Client: The target is an endonuclease domain-containing protein from Saprospirales.

Its sequence: MSYKTVLELARWMRTNPTPAEQIFWSKVRNKKFYGLKFYRQYIIEHSNILGSKSFFISDFYCHQGKTIIEIDGDIHHYQMEYDQLREERLIEMEYNILRFENDLVLNNWNAVESELKRKLLL

The starting nanobody: EVQLVESGGGQVETGGSLRLSCQASGSGYILENSAWFRQRPGKEREFVATISQAGDRTTYGSSVKGRFTISRDNAKSTVYLQMNSLKPEDTAVYYCYALIRRILSWGQGTQVTVSS

Here is the predicted structure of the unmutated complex.
């Protein structure tokens, strides 16, 4: 589908974050995390078949290390196959993927920060 | 790759109502943030409404605000568009969009035709 449509949805999502997304963004926006720039609700075109485009929208992206950051709830049981296809495609496109659970972001930022430093600055 | 399936379209007279539904093909999928777009004859696809996964946040296009209501029933994994006070200008193919594990999915659309 057209990039214009997915862009409009991503823009809406940026103004309507989850609580965990809001906390994460508050800590990394404006290069607050060691001068690195993060993007939120980052659009990735993963296929284009005869002009019919398909997209992922990742929670956050940092250009350092081509790293996608995703904040997940505990719903993997119902969508495990879909998660695997997405992950395989992103790895094929050479993205690194870093995942945090909602509870960790909400309740223990120091742990999130430590893992971000380890993956993004080393 | 999962497809979304829209239903509930059809023909209705001016002033009438229709309710559109949207579900994923197959079972076990959770629709996350979702939206309706429409494509009127000869026009580009345009925004109609959005709803958050929890259902607590909605936004509407200016031409439909006050007449259309987006809603969801997460127990049924279904997103709805209630269309009231329909006008001939609402004649379009209506498309459902939803994220499923951050992958944007959409359907083939359902035709809504509003006669004078």
């Amino acid at each position: 589908m057209s990039y214009k449509t997915v862009l409009e949805l991503a823009r809406w999502m940026r103004t309507n974050p989850t609580p965990a997304e809001q906390i994460f963004w508050s800590k990394v926006r404006n290069k607050k995390f060691y001068g690195l720039k993060f993007y939120r609700q980052y659009i990735i075109e993963h296929s284009n078949i005869l002009g019919s485009k398909s997209f992922f929208i990742s929670d956050f992206y940092c250009h350092q290390g081509k790293t996608i950051i995703e904040i997940d709830g505990d719903i993997h049981h119902y969508q495990m196959e879909y998660d695997q296809l997405r992950e395989e495609r992103l790895i094929e496109m050479e993205y690194n993927i870093l995942r945090f659970e909602n509870d960790l972001v909400l309740n223990n930022w120091n742990a999130v920060e430590s893992e971000l430093k380890r993956k993004l600055l080393l | 790759e999962v497809q979304l399936v829209e239903s509930g379209g059809g023909q209705v007279e001016t002033g009438g109502s229709l309710r559109l539904s949207c579900q994923a093909s197959g079972s076990g999928y959770i629709l996350e943030n979702s939206a309706w777009f429409r494509q009127r004859p000869g026009k580009e696809r345009e925004f109609v409404a959005t709803i958050s996964q929890a259902g607590d946040r909605t936004t509407y296009g200016s031409s439909v605000k006050g007449r259309f209501t987006i809603s969801r029933d997460n127990a049924k994994s279904t997103v709805y568009l209630q269309m009231n006070s329909l006008k001939p200008e609402d004649t379009a193919v209506y498309y459902c969009y939803a994220l499923i594990r951050r992958i944007l999915s959409w359907g083939q659309g359902t035709q809504v035709t509003v006669s004078s």

Consultant: The structures and binding effects here, however plausible, are computed predictions rather than measurements.

Client: Does A35->M + R102->Y strengthen or weaken the complex with the target?

Consultant: It is predicted to weaken it greatly. In the starting binder, R102 of CDR3 forms salt bridges with the target's D59, E70 and D72, while A35 of CDR1 only grazes target L9. The variant has no reliable pose. Losing the positive charge at that acidic cluster is a plausible cause, but the bulkier methionine may contribute.

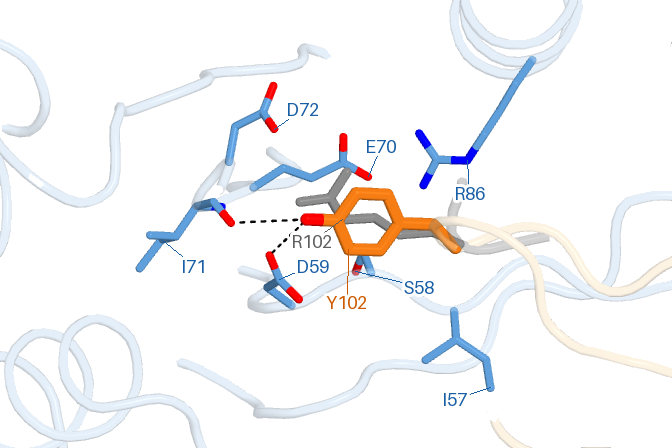
R102->Y, with the old side chain gray, the new one orange, and target residues including D59, E70 and D72 blue. Dashes in these pictures mark polar contacts in a single prediction; the description keeps to bonds found in a majority of the models.

Client: Briefly: Y97->R + S105->A and binding?

Consultant: The pair is predicted to impair it severely. Both sit in CDR3, where Y97 rests against the target's M1 and T5, and S105 just brushes target Y82. The variant cannot be placed with confidence. Arginine may be unwelcome beside those uncharged side chains, though the changes cannot be separated.

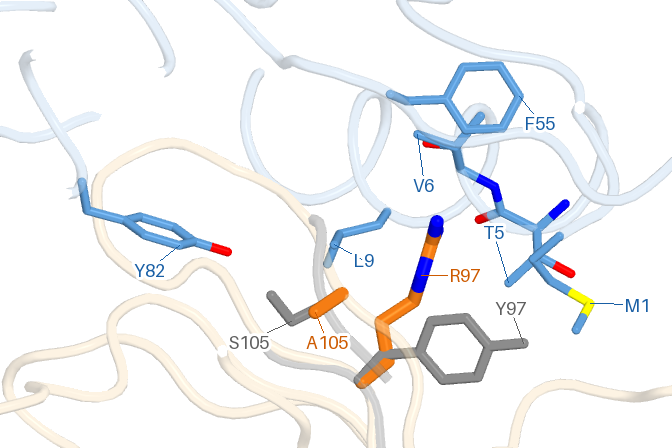
Y97->R + S105->A laid onto the earlier design's pose, with target M1, T5, L9 and Y82.

Client: Does the Y97->L + R102->L variant bind less well than the working design?

Consultant: Yes, less well in the prediction. No dependable pose shows where the leucines go, but leucine cannot replace R102's salt bridges to the target's acids. That again suggests the charge matters, with the change at 97 as a complication.

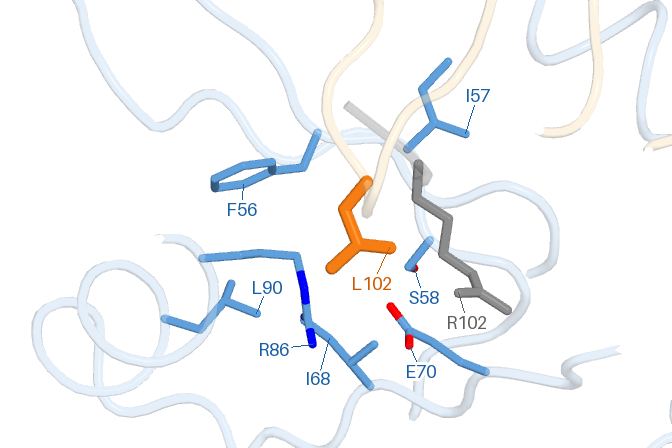
R102->L, with target F56, I57, E70, R86 and L90.

Client: Would R101->K hurt how this binder sticks to the target?

Consultant: Yes, it's predicted to hurt. R101 in CDR3 forms salt bridges with target D72 and D83 and lies against Q79 and Y82. Lysine keeps the charge, yet its pose is uncertain. The site may need arginine's reach or its flat guanidinium group, which can hydrogen-bond in several directions.

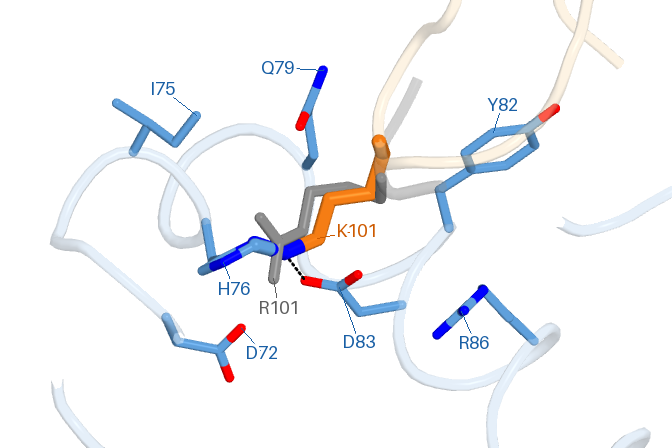
R101->K, with target D72, Q79, Y82 and D83.

Client: Does G28->F strengthen or weaken the complex?

Consultant: It does neither, as modelled. G28 in CDR1 skims the target's Y78 and Q79, and phenylalanine finds no lasting contact. A large ring seems to add little without a surface to settle on, so glycine stays.

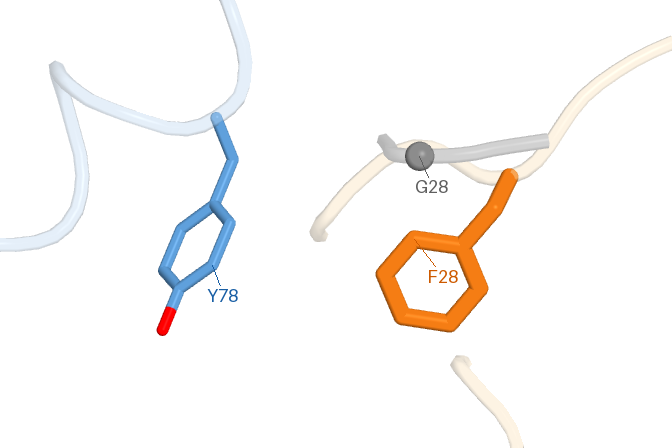
G28->F, with target Y78.

Client: Briefly: Y97->P and binding?

Consultant: No real effect is predicted. Proline gives up the tyrosine's packing against target M1 and T5 and only grazes L9 and M13. The binder's T59 also stops packing against target W12. The ring at 97 therefore looks dispensable, but with nothing gained, the working design is still the starting one.

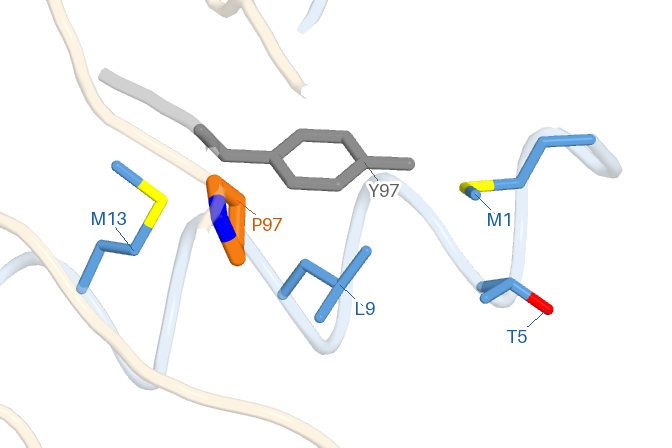
Y97->P, with target M1, T5, L9 and M13.

Client: Does the I100->D variant bind less well than the working design?

Consultant: Yes, it is expected to bind less well. I100 in CDR3 leans on the ring of target Y82, and the variant has no trustworthy pose. Aspartate removes hydrophobic surface and brings negative charge to a loop that faces target acids, and either could be costly.

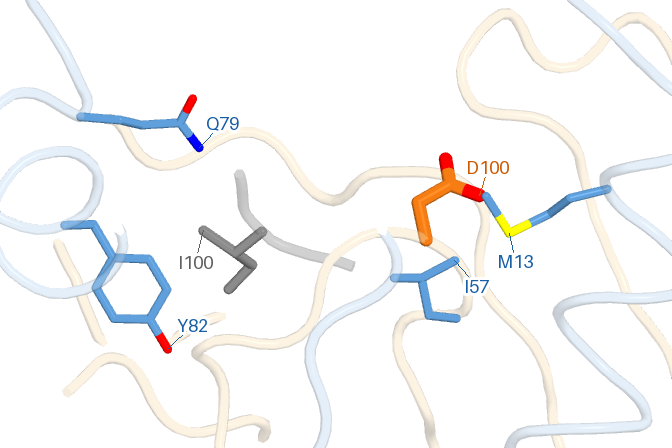
I100->D laid onto the earlier design's pose, with target M13, I57, Q79 and Y82.

Client: Would R102->K hurt how the binder sticks?

Consultant: No, the prediction is that it helps, and K102 enters the working design. Lysine keeps the backbone hydrogen bond with target I57 and the salt bridges with D59 and E70. It gives up the bridge to target D72 and the bond to I71's backbone, while the binder's R57 loses contacts with target N16 and P17. However, arginine held its charge close to the target's positive R86, and lysine packs there without that close approach. Less repulsion may outweigh the losses.

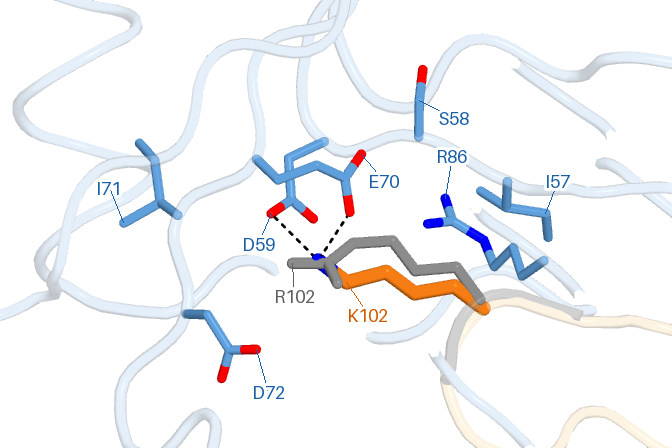
R102->K, with target I57, D59, E70, D72 and R86.

Client: Does A35->G + L104->I strengthen or weaken the complex?

Consultant: It weakens the modelled complex. L104 in CDR3 lies against target A10, M13 and F55 and forms a backbone hydrogen bond with F55. In a shifted pose, isoleucine meets target M1, V6, L9 and I57 and lacks that bond. Glycine at 35 loses a faint touch on target M13. Some contacts appear, such as binder F47 against target W12, but I suspect the lost backbone pairing matters more. Neither change is tried alone.

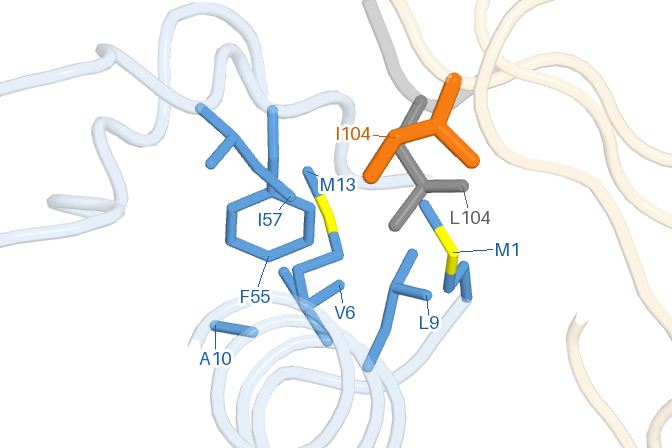
L104->I, with target V6, L9, M13, F55 and I57.

Client: Briefly: Y29->L + I51->Y and binding?

Consultant: They sharply impair predicted binding. Y29 in CDR1 sits against target Y82, whereas I51 in CDR2 hardly reaches target W12. With no reliable pose for the variant, the cause stays open: leucine may miss the contact between rings, or the bulky tyrosine may disturb CDR2.

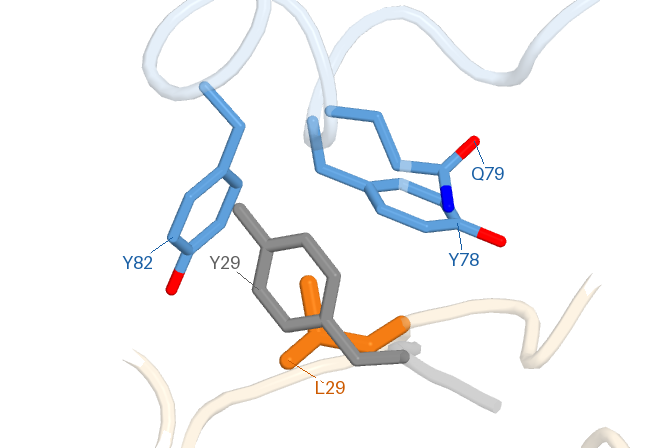
Y29->L, with target Y78, Q79 and Y82.

Client: Does the K102->Y variant bind less well than the working design?

Consultant: Yes, less well by prediction. Tyrosine retains the backbone bond with target I57, packs among I57, D59, E70 and R86, and hydrogen-bonds to D59 and D72. What disappears is the salt bridging to target D59 and E70. This lone change suggests that even a well-connected neutral side chain cannot replace the positive charge.

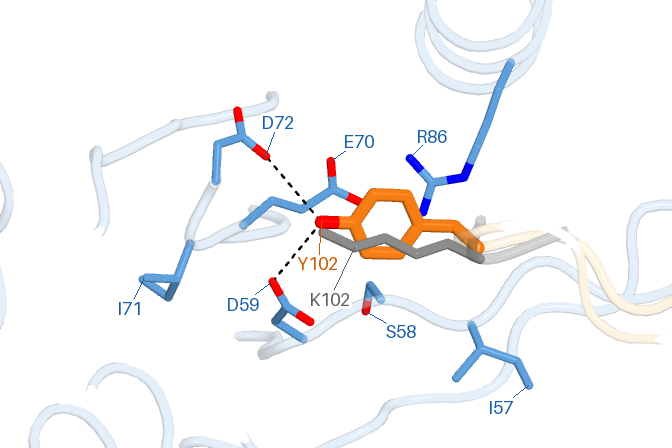
K102->Y, with target I57, D59, E70, D72 and R86.

Client: Would S34->P + I100->V hurt how the binder sticks?

Consultant: Yes, it's predicted to hurt badly. S34 in CDR1 only brushes target W12 and M13, while I100 has both packing and a backbone hydrogen bond with target Y82. The variant's placement is uncertain. Proline could distort the backbone, and the shorter valine could loosen the packing, but their shares are unknown.

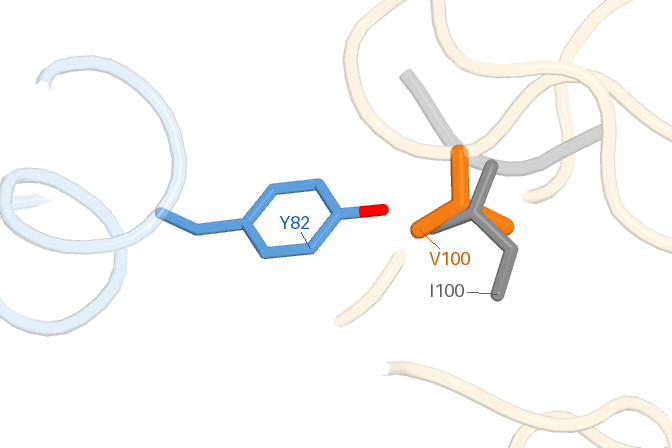
I100->V, with target Y82.

Client: Does I103->T strengthen or weaken the complex?

Consultant: It is predicted to strengthen it, so T103 joins K102 in the working design. Isoleucine at this CDR3 position touches target F56, Y82 and R86. Threonine keeps the F56 contact and trades the others for a hydrogen bond to Y82, while the binder's framework R45 comes to rest on target M1. The new polar bond may explain the gain.

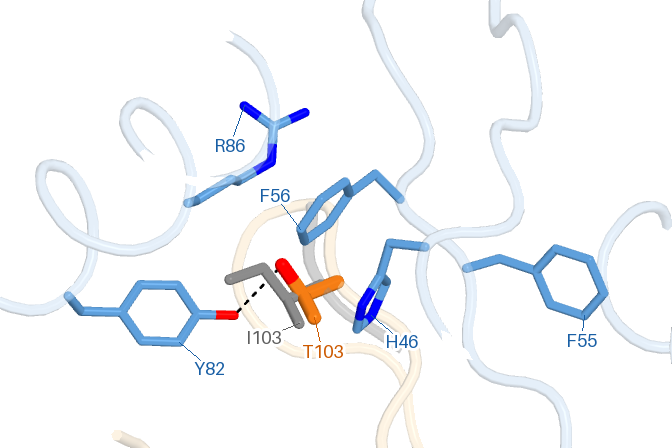
I103->T, with target F56, Y82 and R86.

Client: Briefly: S34->I and binding?

Consultant: It impairs computed binding. Serine grazes target W12 and M13, and isoleucine grazes only M13. Such faint contacts don't explain the loss.

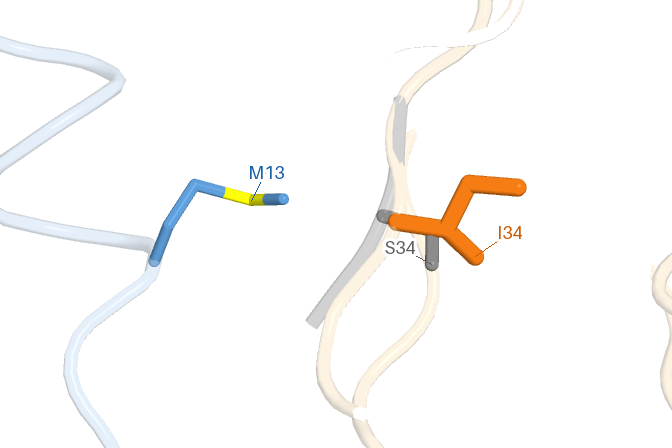
S34->I, with target M13.

Client: Does the T50->V + T103->F variant bind less well than the working design?

Consultant: No, it is predicted to bind far better, and both changes are kept. Phenylalanine gives up the hydrogen bond to target Y82 but nestles among H46, F56, R86 and L90. Valine at 50 in CDR2 lies against target W12, as threonine did. The pose shifts: the binder's framework F37 meets target T5 and E8, and binder E44 forms a salt bridge with target K4. Meanwhile, binder N33 loses its packing against target W12 and its bonds to the M13 and R14 backbone. The ring's broader packing is a likely contributor, but no variant isolates it.

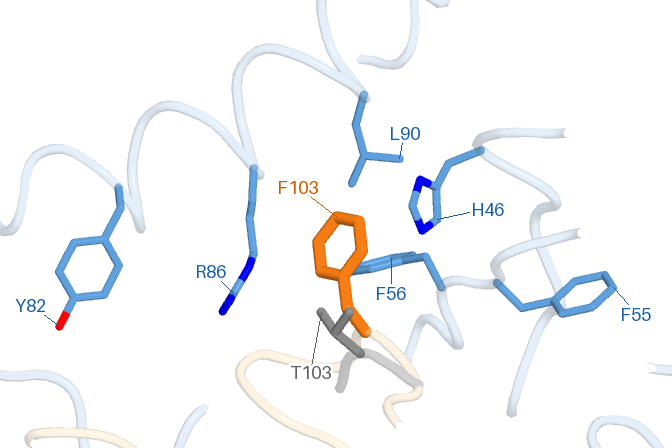
T103->F, with target H46, F56, Y82, R86 and L90.

Client: Would R57->Y + T59->L hurt how the binder sticks?

Consultant: Yes, it's predicted to hurt a great deal. Both original CDR2 residues lie against target W12. T59 also hydrogen-bonds to it, and R57 reaches target N16 and bonds to P17's backbone. Tyrosine keeps only the W12 packing, and leucine merely skims target M1 and Y3. The binder shifts, regaining some N33 contacts but losing those of F37 and E44. The lost hydrogen bonds may have helped hold its orientation.

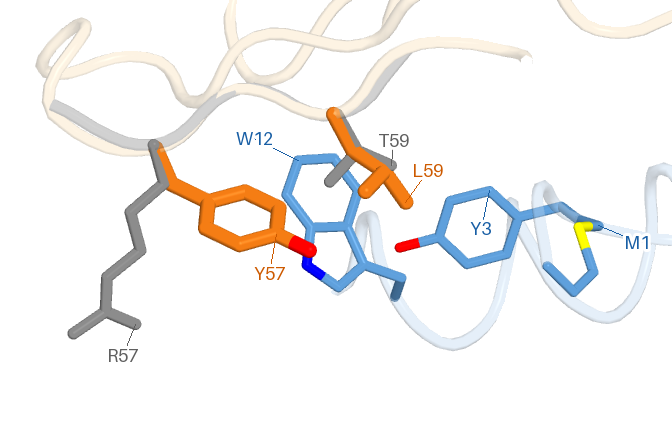
R57->Y + T59->L, with the old binder laid onto the new pose beside target M1, Y3 and W12.

Client: Does Y29->F + Y97->F strengthen or weaken the complex?

Consultant: Neither, according to the prediction, so the working design stands. F29 still meets target Y82 and adds Q79, and F97 still meets target M1 and T5. The rings preserve the packing, which suggests the hydroxyls contribute little.

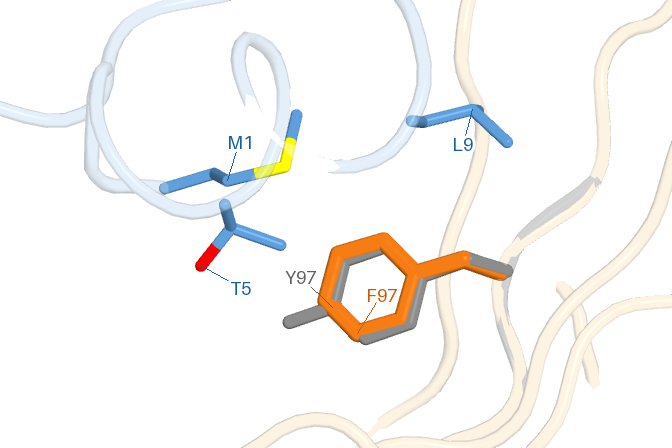
Y97->F, with target M1, T5 and L9.

Client: Which design comes out best overall?

Consultant: The one carrying T50->V + R102->K + I103->F, which has a confidently modelled interface and is predicted to bind far better than the start.

Its sequence: EVQLVESGGGQVETGGSLRLSCQASGSGYILENSAWFRQRPGKEREFVAVISQAGDRTTYGSSVKGRFTISRDNAKSTVYLQMNSLKPEDTAVYYCYALIRKFLSWGQGTQVTVSS

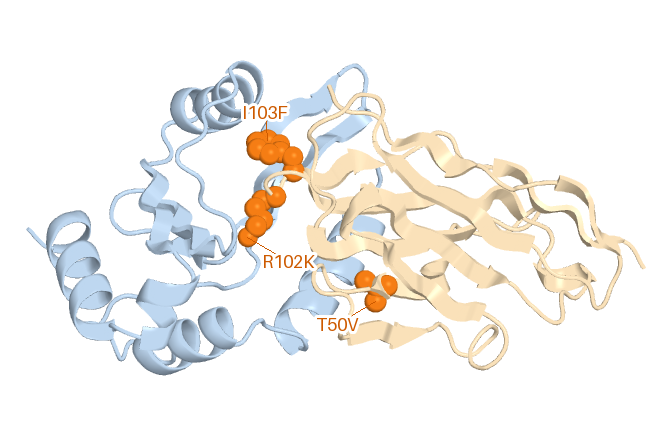
The whole final complex, with the target pale blue, the binder pale orange, and the side chains that differ from the start as orange spheres.

Client: What does this target want from a binder?

Consultant: The predictions favor a CDR3 that pairs its backbone with the target's strand at F55 and I57, through binder positions 104 and 102, and offers positive charge to the nearby acids. The choice of side chain is specific: arginine at 101 for target D83, and lysine at 102 for target D59 and E70. At 103, threonine beats isoleucine, and phenylalanine, tried only alongside V50, does best.

They also favor surrounding target W12 with the binder's V50, R57 and T59, keeping the hydrogen bonding of the latter two. An aromatic at binder position 29 suits target Y82, and the framework's F37 and E44 meet the target's first helix. Binder positions 28 and 97 show some tolerance but no gain.

The predictions argue against a neutral residue at 102, lysine at 101, aspartate at 100 and isoleucine at 34. Arginine at 97 and replacements of the binder's A35, I51, R57, T59 or L104 also fare poorly, though only as parts of paired changes, so those cautions are less certain.